Reshaping a helical minibinder against a fish S100 protein

The surface this binder covers is a long, mostly hydrophobic stretch of helices, rich in leucine, methionine and phenylalanine, with polar and charged residues along its edges. It belongs to an S100 protein from Percomorphaceae.

The target sequence is: MFYLLYQERKARKDQEDSCRNSLPTHIPELFMMESAVAVLVSQFKAYAGSDGSSDTLSRDEFHRLVTSELPNMVKNAGDPAVVDQLMSSLDKDNDGELSFLEFWQLIGHLASKHGGFSQ

The 91-residue binder starts as: DPPSSPLSDDEKRILRRIYEKEIPKLIRAIFRSLFRIARLLAQLEDAVDNGESEEEIARIDRKLAKEARTALRLMLMLLFVGFLMEQVMNQ

Here is the predicted structure of the unmutated complex.
Amino acid sequence: MFYLLYQERKARKDQEDSCRNSLPTHIPELFMMESAVAVLVSQFKAYAGSDGSSDTLSRDEFHRLVTSELPNMVKNAGDPAVVDQLMSSLDKDNDGELSFLEFWQLIGHLASKHGGFSQ
Amino acid sequence: DPPSSPLSDDEKRILRRIYEKEIPKLIRAIFRSLFRIARLLAQLEDAVDNGESEEEIARIDRKLAKEARTALRLMLMLLFVGFLMEQVMNQ
Repeated sequence: MFYLLYQERKARKDQEDSCRNSLPTHIPELFMMESAVAVLVSQFKAYAGSDGSSDTLSRDEFHRLVTSELPNMVKNAGDPAVVDQLMSSLDKDNDGELSFLEFWQLIGHLASKHGGFSQ
Repeated sequence: DPPSSPLSDDEKRILRRIYEKEIPKLIRAIFRSLFRIARLLAQLEDAVDNGESEEEIARIDRKLAKEARTALRLMLMLLFVGFLMEQVMNQ
């Protein structure tokens, strides 16, 4: 999967570089980080369905993901409803789905809130 | 009292301090994982450009999948810790 994604991105970038005067060229570090984020999106889609075709996680898929990846945190919370409460706190529009964008925005929010504002 | 007695002021202070220490660690671990993914992508580029075997390319691809799962697990941990800290602070 990621090999094909890399090949497609490299081909597009080589084509863009041949038009250098009309477009600002990438900075190598930015290209690598953009590709790293694409890898995360691909992995998130894999959790969203067996073939990775959906951009959202249902409540049941999220519950299975958290309990399979973080079993000790779920157990140590001591509340059997904790994963459902977590999902409800993340799903701000209450549509029962969690998009990668919502997931990413909440990561950024926590980093901003706790990265320099301890009060 | 019921099994879910409110936390004492001392217990809240201890939990808040634990979560406050964990959040920067998780953020750092997430960025380390993203940089590791970026390095693996550079290794993949080199393997393709040098005409390395399908087995070597597949090995790097499996490492990418593993590191992507690690990064997402760390992000889930961060969201979970942030949620738990918010609950403690709101008691």

All the structures and binding outcomes here come from computation, and none has been measured. The binder meets the target with two helices. Each trial makes one or two swaps in the reference, meaning the best design so far, which is initially the starting sequence.

Trial 1 makes the swaps I37L and L72R and comes out far behind in the prediction. In the reference, I37 on the first helix rests against target A36 and V39, while L72 on the second sits among target L40, Q43, Y47 and F103. The variant has no reliable pose. Burying a charge in that largely nonpolar pocket is a likely cause, though I37L may contribute.

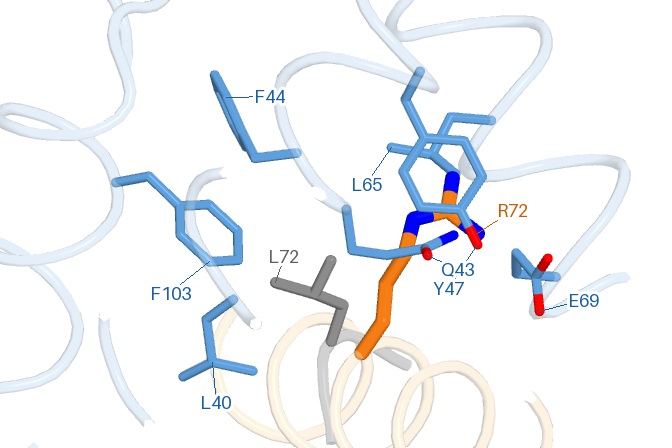
L72R near target L40, Y47 and F103, with the variant laid onto the earlier pose, the old side chain gray, the new one orange and target residues blue. Each close-up shows one of several predicted models, with close polar atoms joined by dashes; the text counts only contacts that most of the models share.

Trial 2 pairs A38Y with L41S, and the prediction is about level. A38 touches target M32, but the tyrosine finds no steady partner. Serine only grazes target S35 and V39, which L41 packs against. Binder L64 now reaches V39, perhaps making up some of the loss. The reference stays.

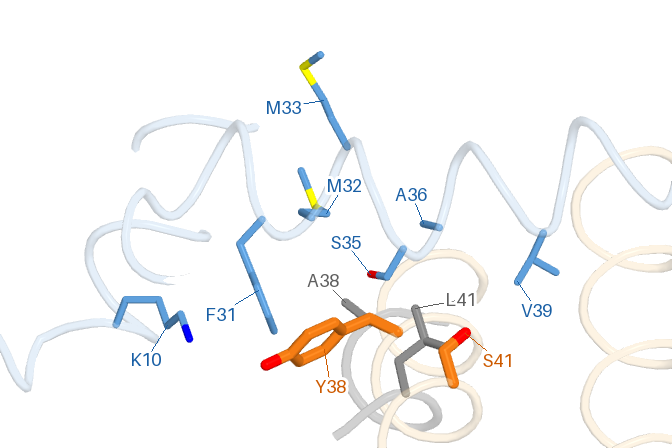
L41S and A38Y with target M32, S35 and V39.

With M75K and M77I, trial 3 falls far behind in the prediction. M75 lies against target L40, F103, W104 and I107, and M77 against target L70 and M73. No dependable pose emerges. Lysine resembles methionine in length, but its charged tip probably suits these greasy surroundings poorly; the isoleucine's share is unknown.

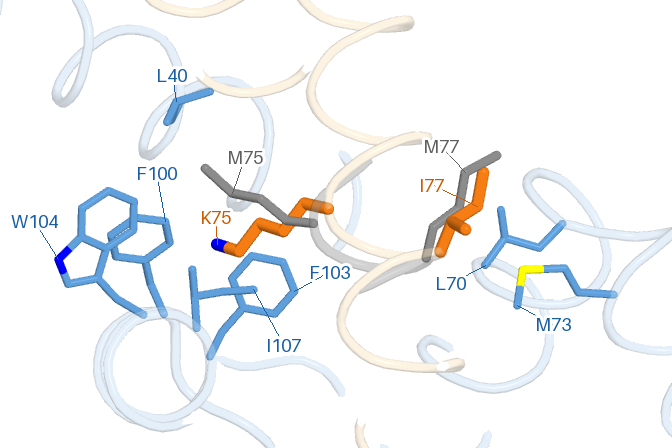
M75K and M77I laid onto the earlier pose, with target L70, M73, F103 and W104.

Trial 4, G82I alone, leaves the prediction essentially unchanged. Isoleucine packs against target L110, which glycine hardly reaches. Other contacts come and go: binder L78 loses target I107 and binder M85 loses target H114, while binder I27 gains H114. The added bulk seems to trade contacts without net benefit, and it is not kept.

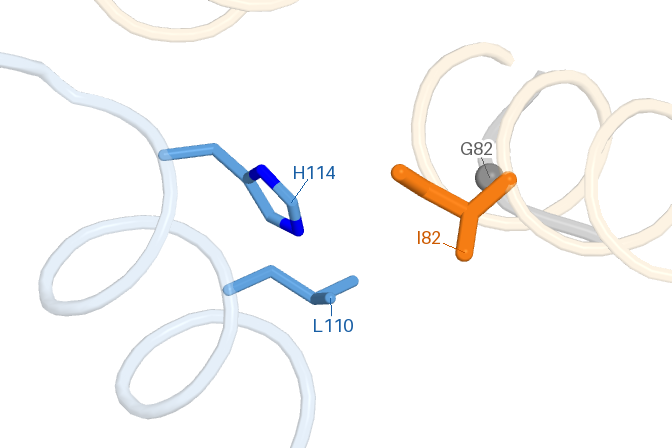
G82I beside target L110 and H114.

In trial 5, L72D and L79F come out far behind in the prediction. L79 normally nestles among target L90, F103, L106 and I107, next to the pocket holding binder L72. The variant cannot be placed with confidence. Aspartate is costly to strip of water and phenylalanine may crowd the site, so either could be responsible.

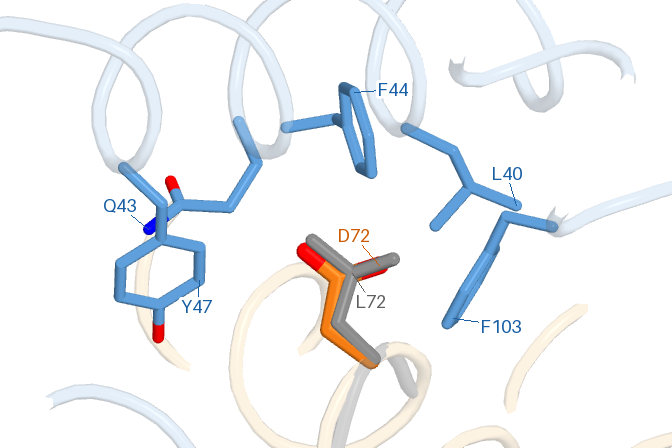
L72D laid onto the earlier pose, among target L40, Q43, Y47 and F103.

Trial 6 introduces P24Q and E45D and moves ahead in the prediction. Both sit on the first helix. Proline has no steady target contact, whereas Q24 hydrogen-bonds to the backbone of target H114 and touches target G115. D45 keeps the glutamate's packing on target Y6 and adds a salt bridge to target K10. Binder E20 also gains a hydrogen bond to H114. Polar links at both ends of the interface plausibly explain the gain, though neither swap can claim it alone. This variant becomes the reference.

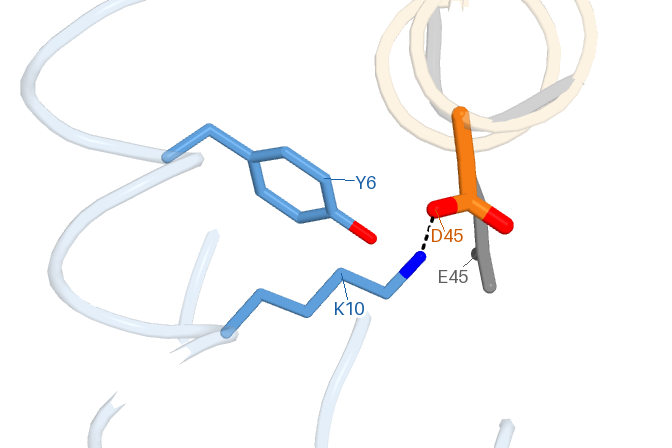
E45D with target Y6 and K10.

D49S and A68N put trial 7 behind in the prediction. Serine gives up the salt bridge that D49 makes with target K10. Asparagine does more than alanine, hydrogen-bonding to target Q43 and touching target F2 and V39. The lost charge pair may outweigh those gains, or the larger polar group may fit poorly.

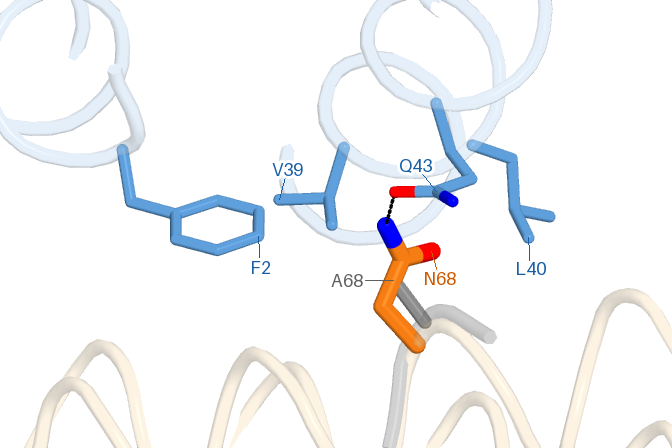
A68N among target F2, V39 and Q43.

Trial 8 combines D61S and F80Y, and the prediction places it far behind. D61, on the second helix, hydrogen-bonds to the backbone of target M1, F2 and Y3, as aspartates often do at the start of a helix; serine merely brushes F2. F80 packs among target V66, M73, V74, V82 and L86, but tyrosine retains only M73, possibly because its hydroxyl is unwelcome there. Two anchors are lost together, so their costs cannot be separated.

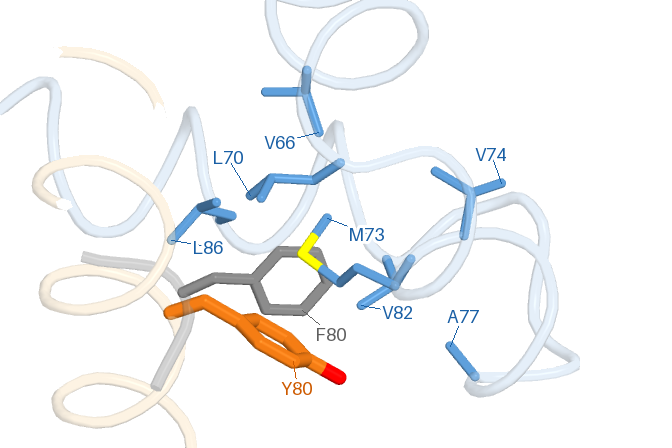
F80Y with target V66, M73, V74, V82 and L86.

The single swap A38I in trial 9 comes out ahead in the prediction. Alanine reaches only target M32, while isoleucine touches both M32 and M33, although binder F35 loses its own contact with M33. A medium-sized branched side chain appears to fit this methionine patch well. I38 joins the reference.

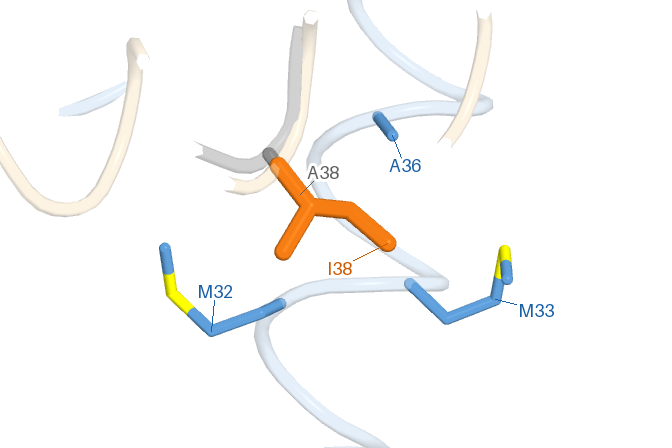
A38I against target M32 and M33.

Trial 10, with E20T and I27Y, ends up behind in the prediction. Threonine loses the hydrogen bond from E20 to target H114. Tyrosine extends well beyond the contact I27 makes with target A111, reaching target L110, G115 and F117 and bonding to the backbone of target I107 and A111. Yet binder Q24 loses its bond to H114, and the weakened hold on that histidine may matter more than the new contacts.

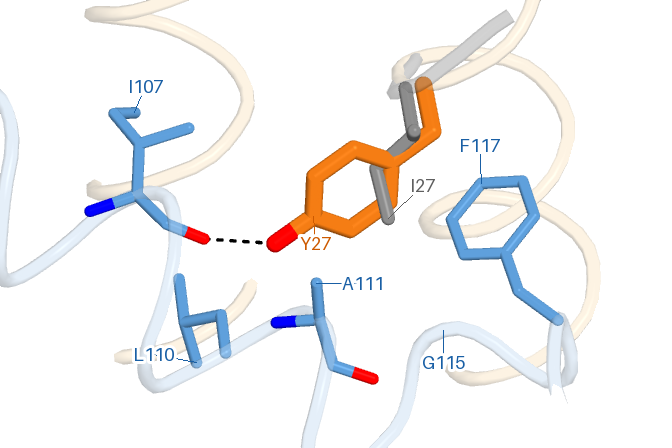
I27Y with target I107, L110, A111, G115 and F117.

Trial 11 brings E20L and M75L and lands far behind in the prediction. L20 still touches target H114 but cannot hydrogen-bond to it. L75 keeps target F103 and I107 but loses target W104, which the longer methionine reaches. Either loss may count, and staying hydrophobic at position 75 does not by itself protect this variant.

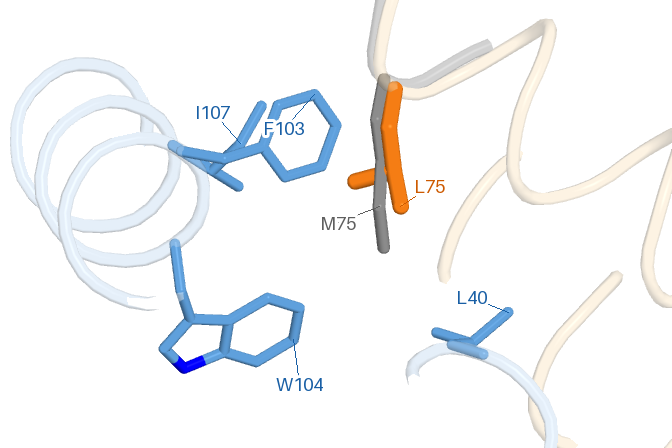
M75L near target F103, W104 and I107.

L41R and D49E leave trial 12 behind in the prediction. L41 packs on target Y6, S35, A36 and V39, whereas arginine brings a positive charge close to target R9. E49 scarcely reaches target K10, and binder D45 loses its salt bridge there too. Since serine at 41 was tolerated alongside A38Y, repulsion and broken charge pairs are likelier explanations than lost packing.

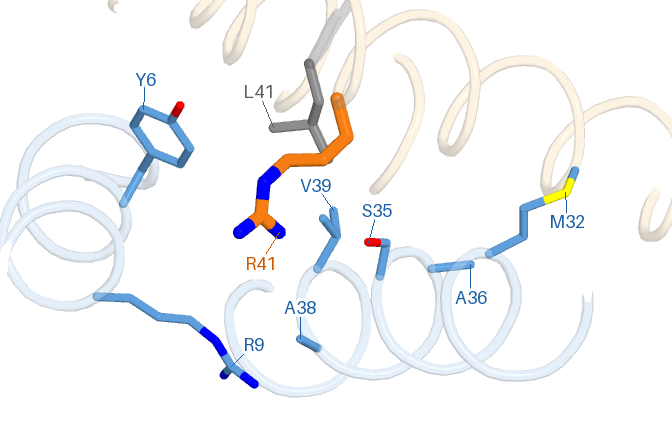
L41R with target Y6, R9, S35 and V39.

Trial 13 tests I38F, which comes out behind in the prediction. Phenylalanine touches the same target residues as isoleucine, M32 and M33, so the contacts do not explain the drop. Together with the earlier tyrosine, it suggests that this patch has little use for a ring.

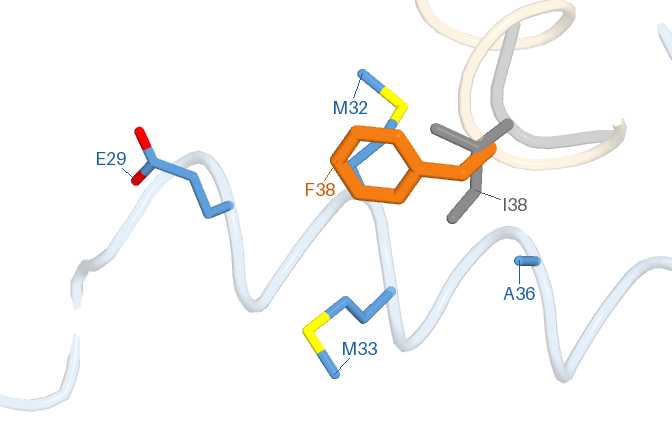
I38F beside target M32 and M33.

For trial 14, L76R and M85S, the prediction is far behind the reference. L76 sits against target L65 and F103, and M85 against target H114. The variant has no trustworthy pose. A charge in the middle of the hydrophobic face is the likelier culprit, since the M85 contact vanished in trial 4 with no overall penalty.

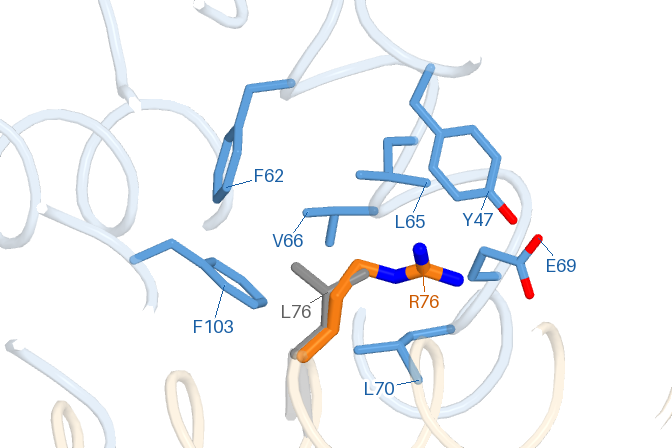
L76R laid onto the earlier pose, near target L65, E69 and F103.

Trial 15 makes L72V and L76I and comes out behind in the prediction. The shorter valine keeps target Q43 and Y47 but loses target F44 and F103. Isoleucine at 76 preserves the leucine's contacts and adds target L70. An underfilled pocket at 72 is a reasonable reading, though both new residues also favor helices less than leucine does.

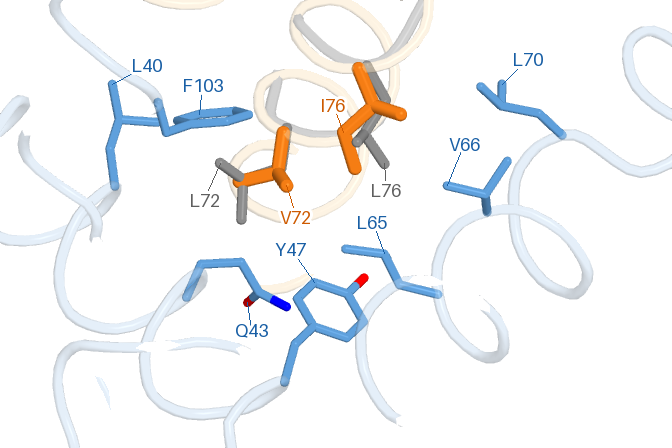
L72V and L76I with target Q43, Y47, L65, L70 and F103.

With I23M and L72M, trial 16 comes out ahead in the prediction. M23 touches target H114 as isoleucine does, and M72 has the same partners as leucine: target Q43, F44, Y47 and F103. Nearby, binder A68 gains target F2, and binder L76 exchanges target F103 for E69. Flexible methionines may settle in more comfortably, but the contacts give no clear reason. Both swaps enter the reference.

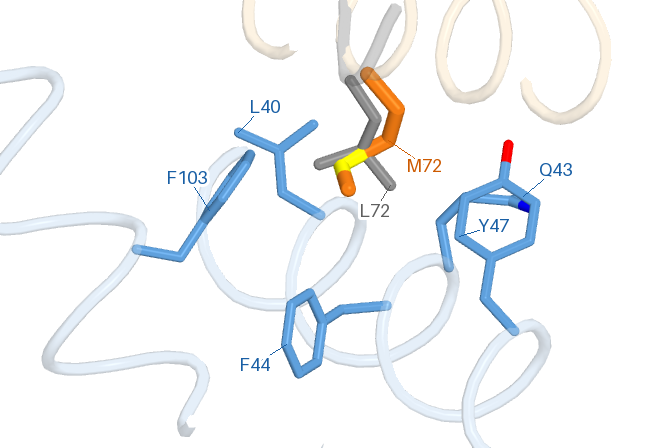
L72M among target Q43, F44, Y47 and F103.

Trial 17 pairs P3N with M77A and stays about even in the prediction. Binder position 3 lies in a loop and makes no steady target contact with either residue. Alanine at 77 keeps target L70 and loses target M73, which suggests that a long side chain is dispensable there. The reference is unchanged.

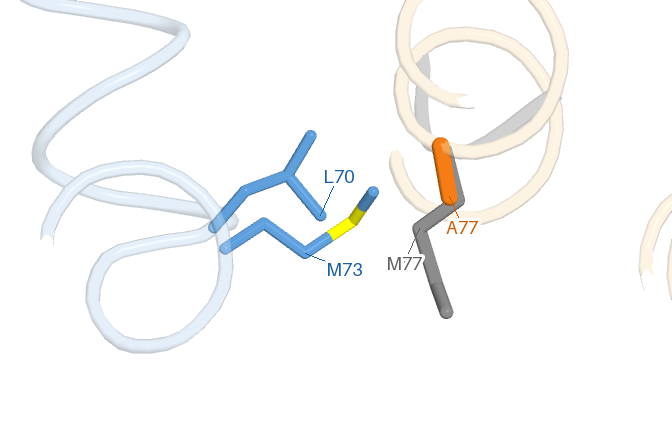
M77A beside target L70 and M73.

The best design overall is that of trial 16, carrying I23M, P24Q, A38I, E45D and L72M. It comes out far ahead of the start in the prediction, with a confidently modelled interface.

Its sequence is: DPPSSPLSDDEKRILRRIYEKEMQKLIRAIFRSLFRIIRLLAQLDDAVDNGESEEEIARIDRKLAKEARTAMRLMLMLLFVGFLMEQVMNQ

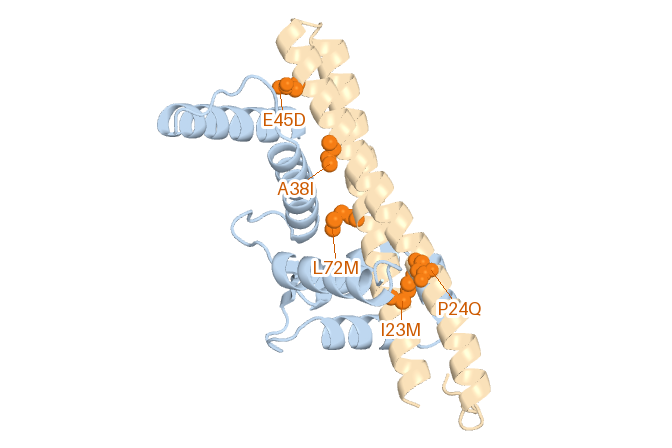
The whole final complex, with the target pale blue, the binder pale orange and the side chains that differ from the start as orange spheres.

Against this target, the predictions favor a hydrophobic second helix held in place by polar contacts at the edges. At the center they favor methionine or leucine at binder position 72, methionine at 75, leucine at 76 and 79, and phenylalanine at 80, covering the surface around target F103, I107 and L86. On the first helix, isoleucine at 38 suits target M32 and M33. At the edges, the favored designs have aspartates at 45 and 49 facing target K10, aspartate at 61 for the target's N-terminal backbone, and E20, M23 and Q24 around target H114. Binder positions 3, 77 and 82 look more forgiving.

The predictions disfavor charges at 72, 75 or 76, a shortened side chain at 72, a hydroxyl on the ring at 80, phenylalanine at 38, a positive charge near target R9, and removal of the polar links at the edges. Most of this evidence comes from paired swaps, so only the preference for isoleucine at 38 and the indifference at 82 rest on isolated changes.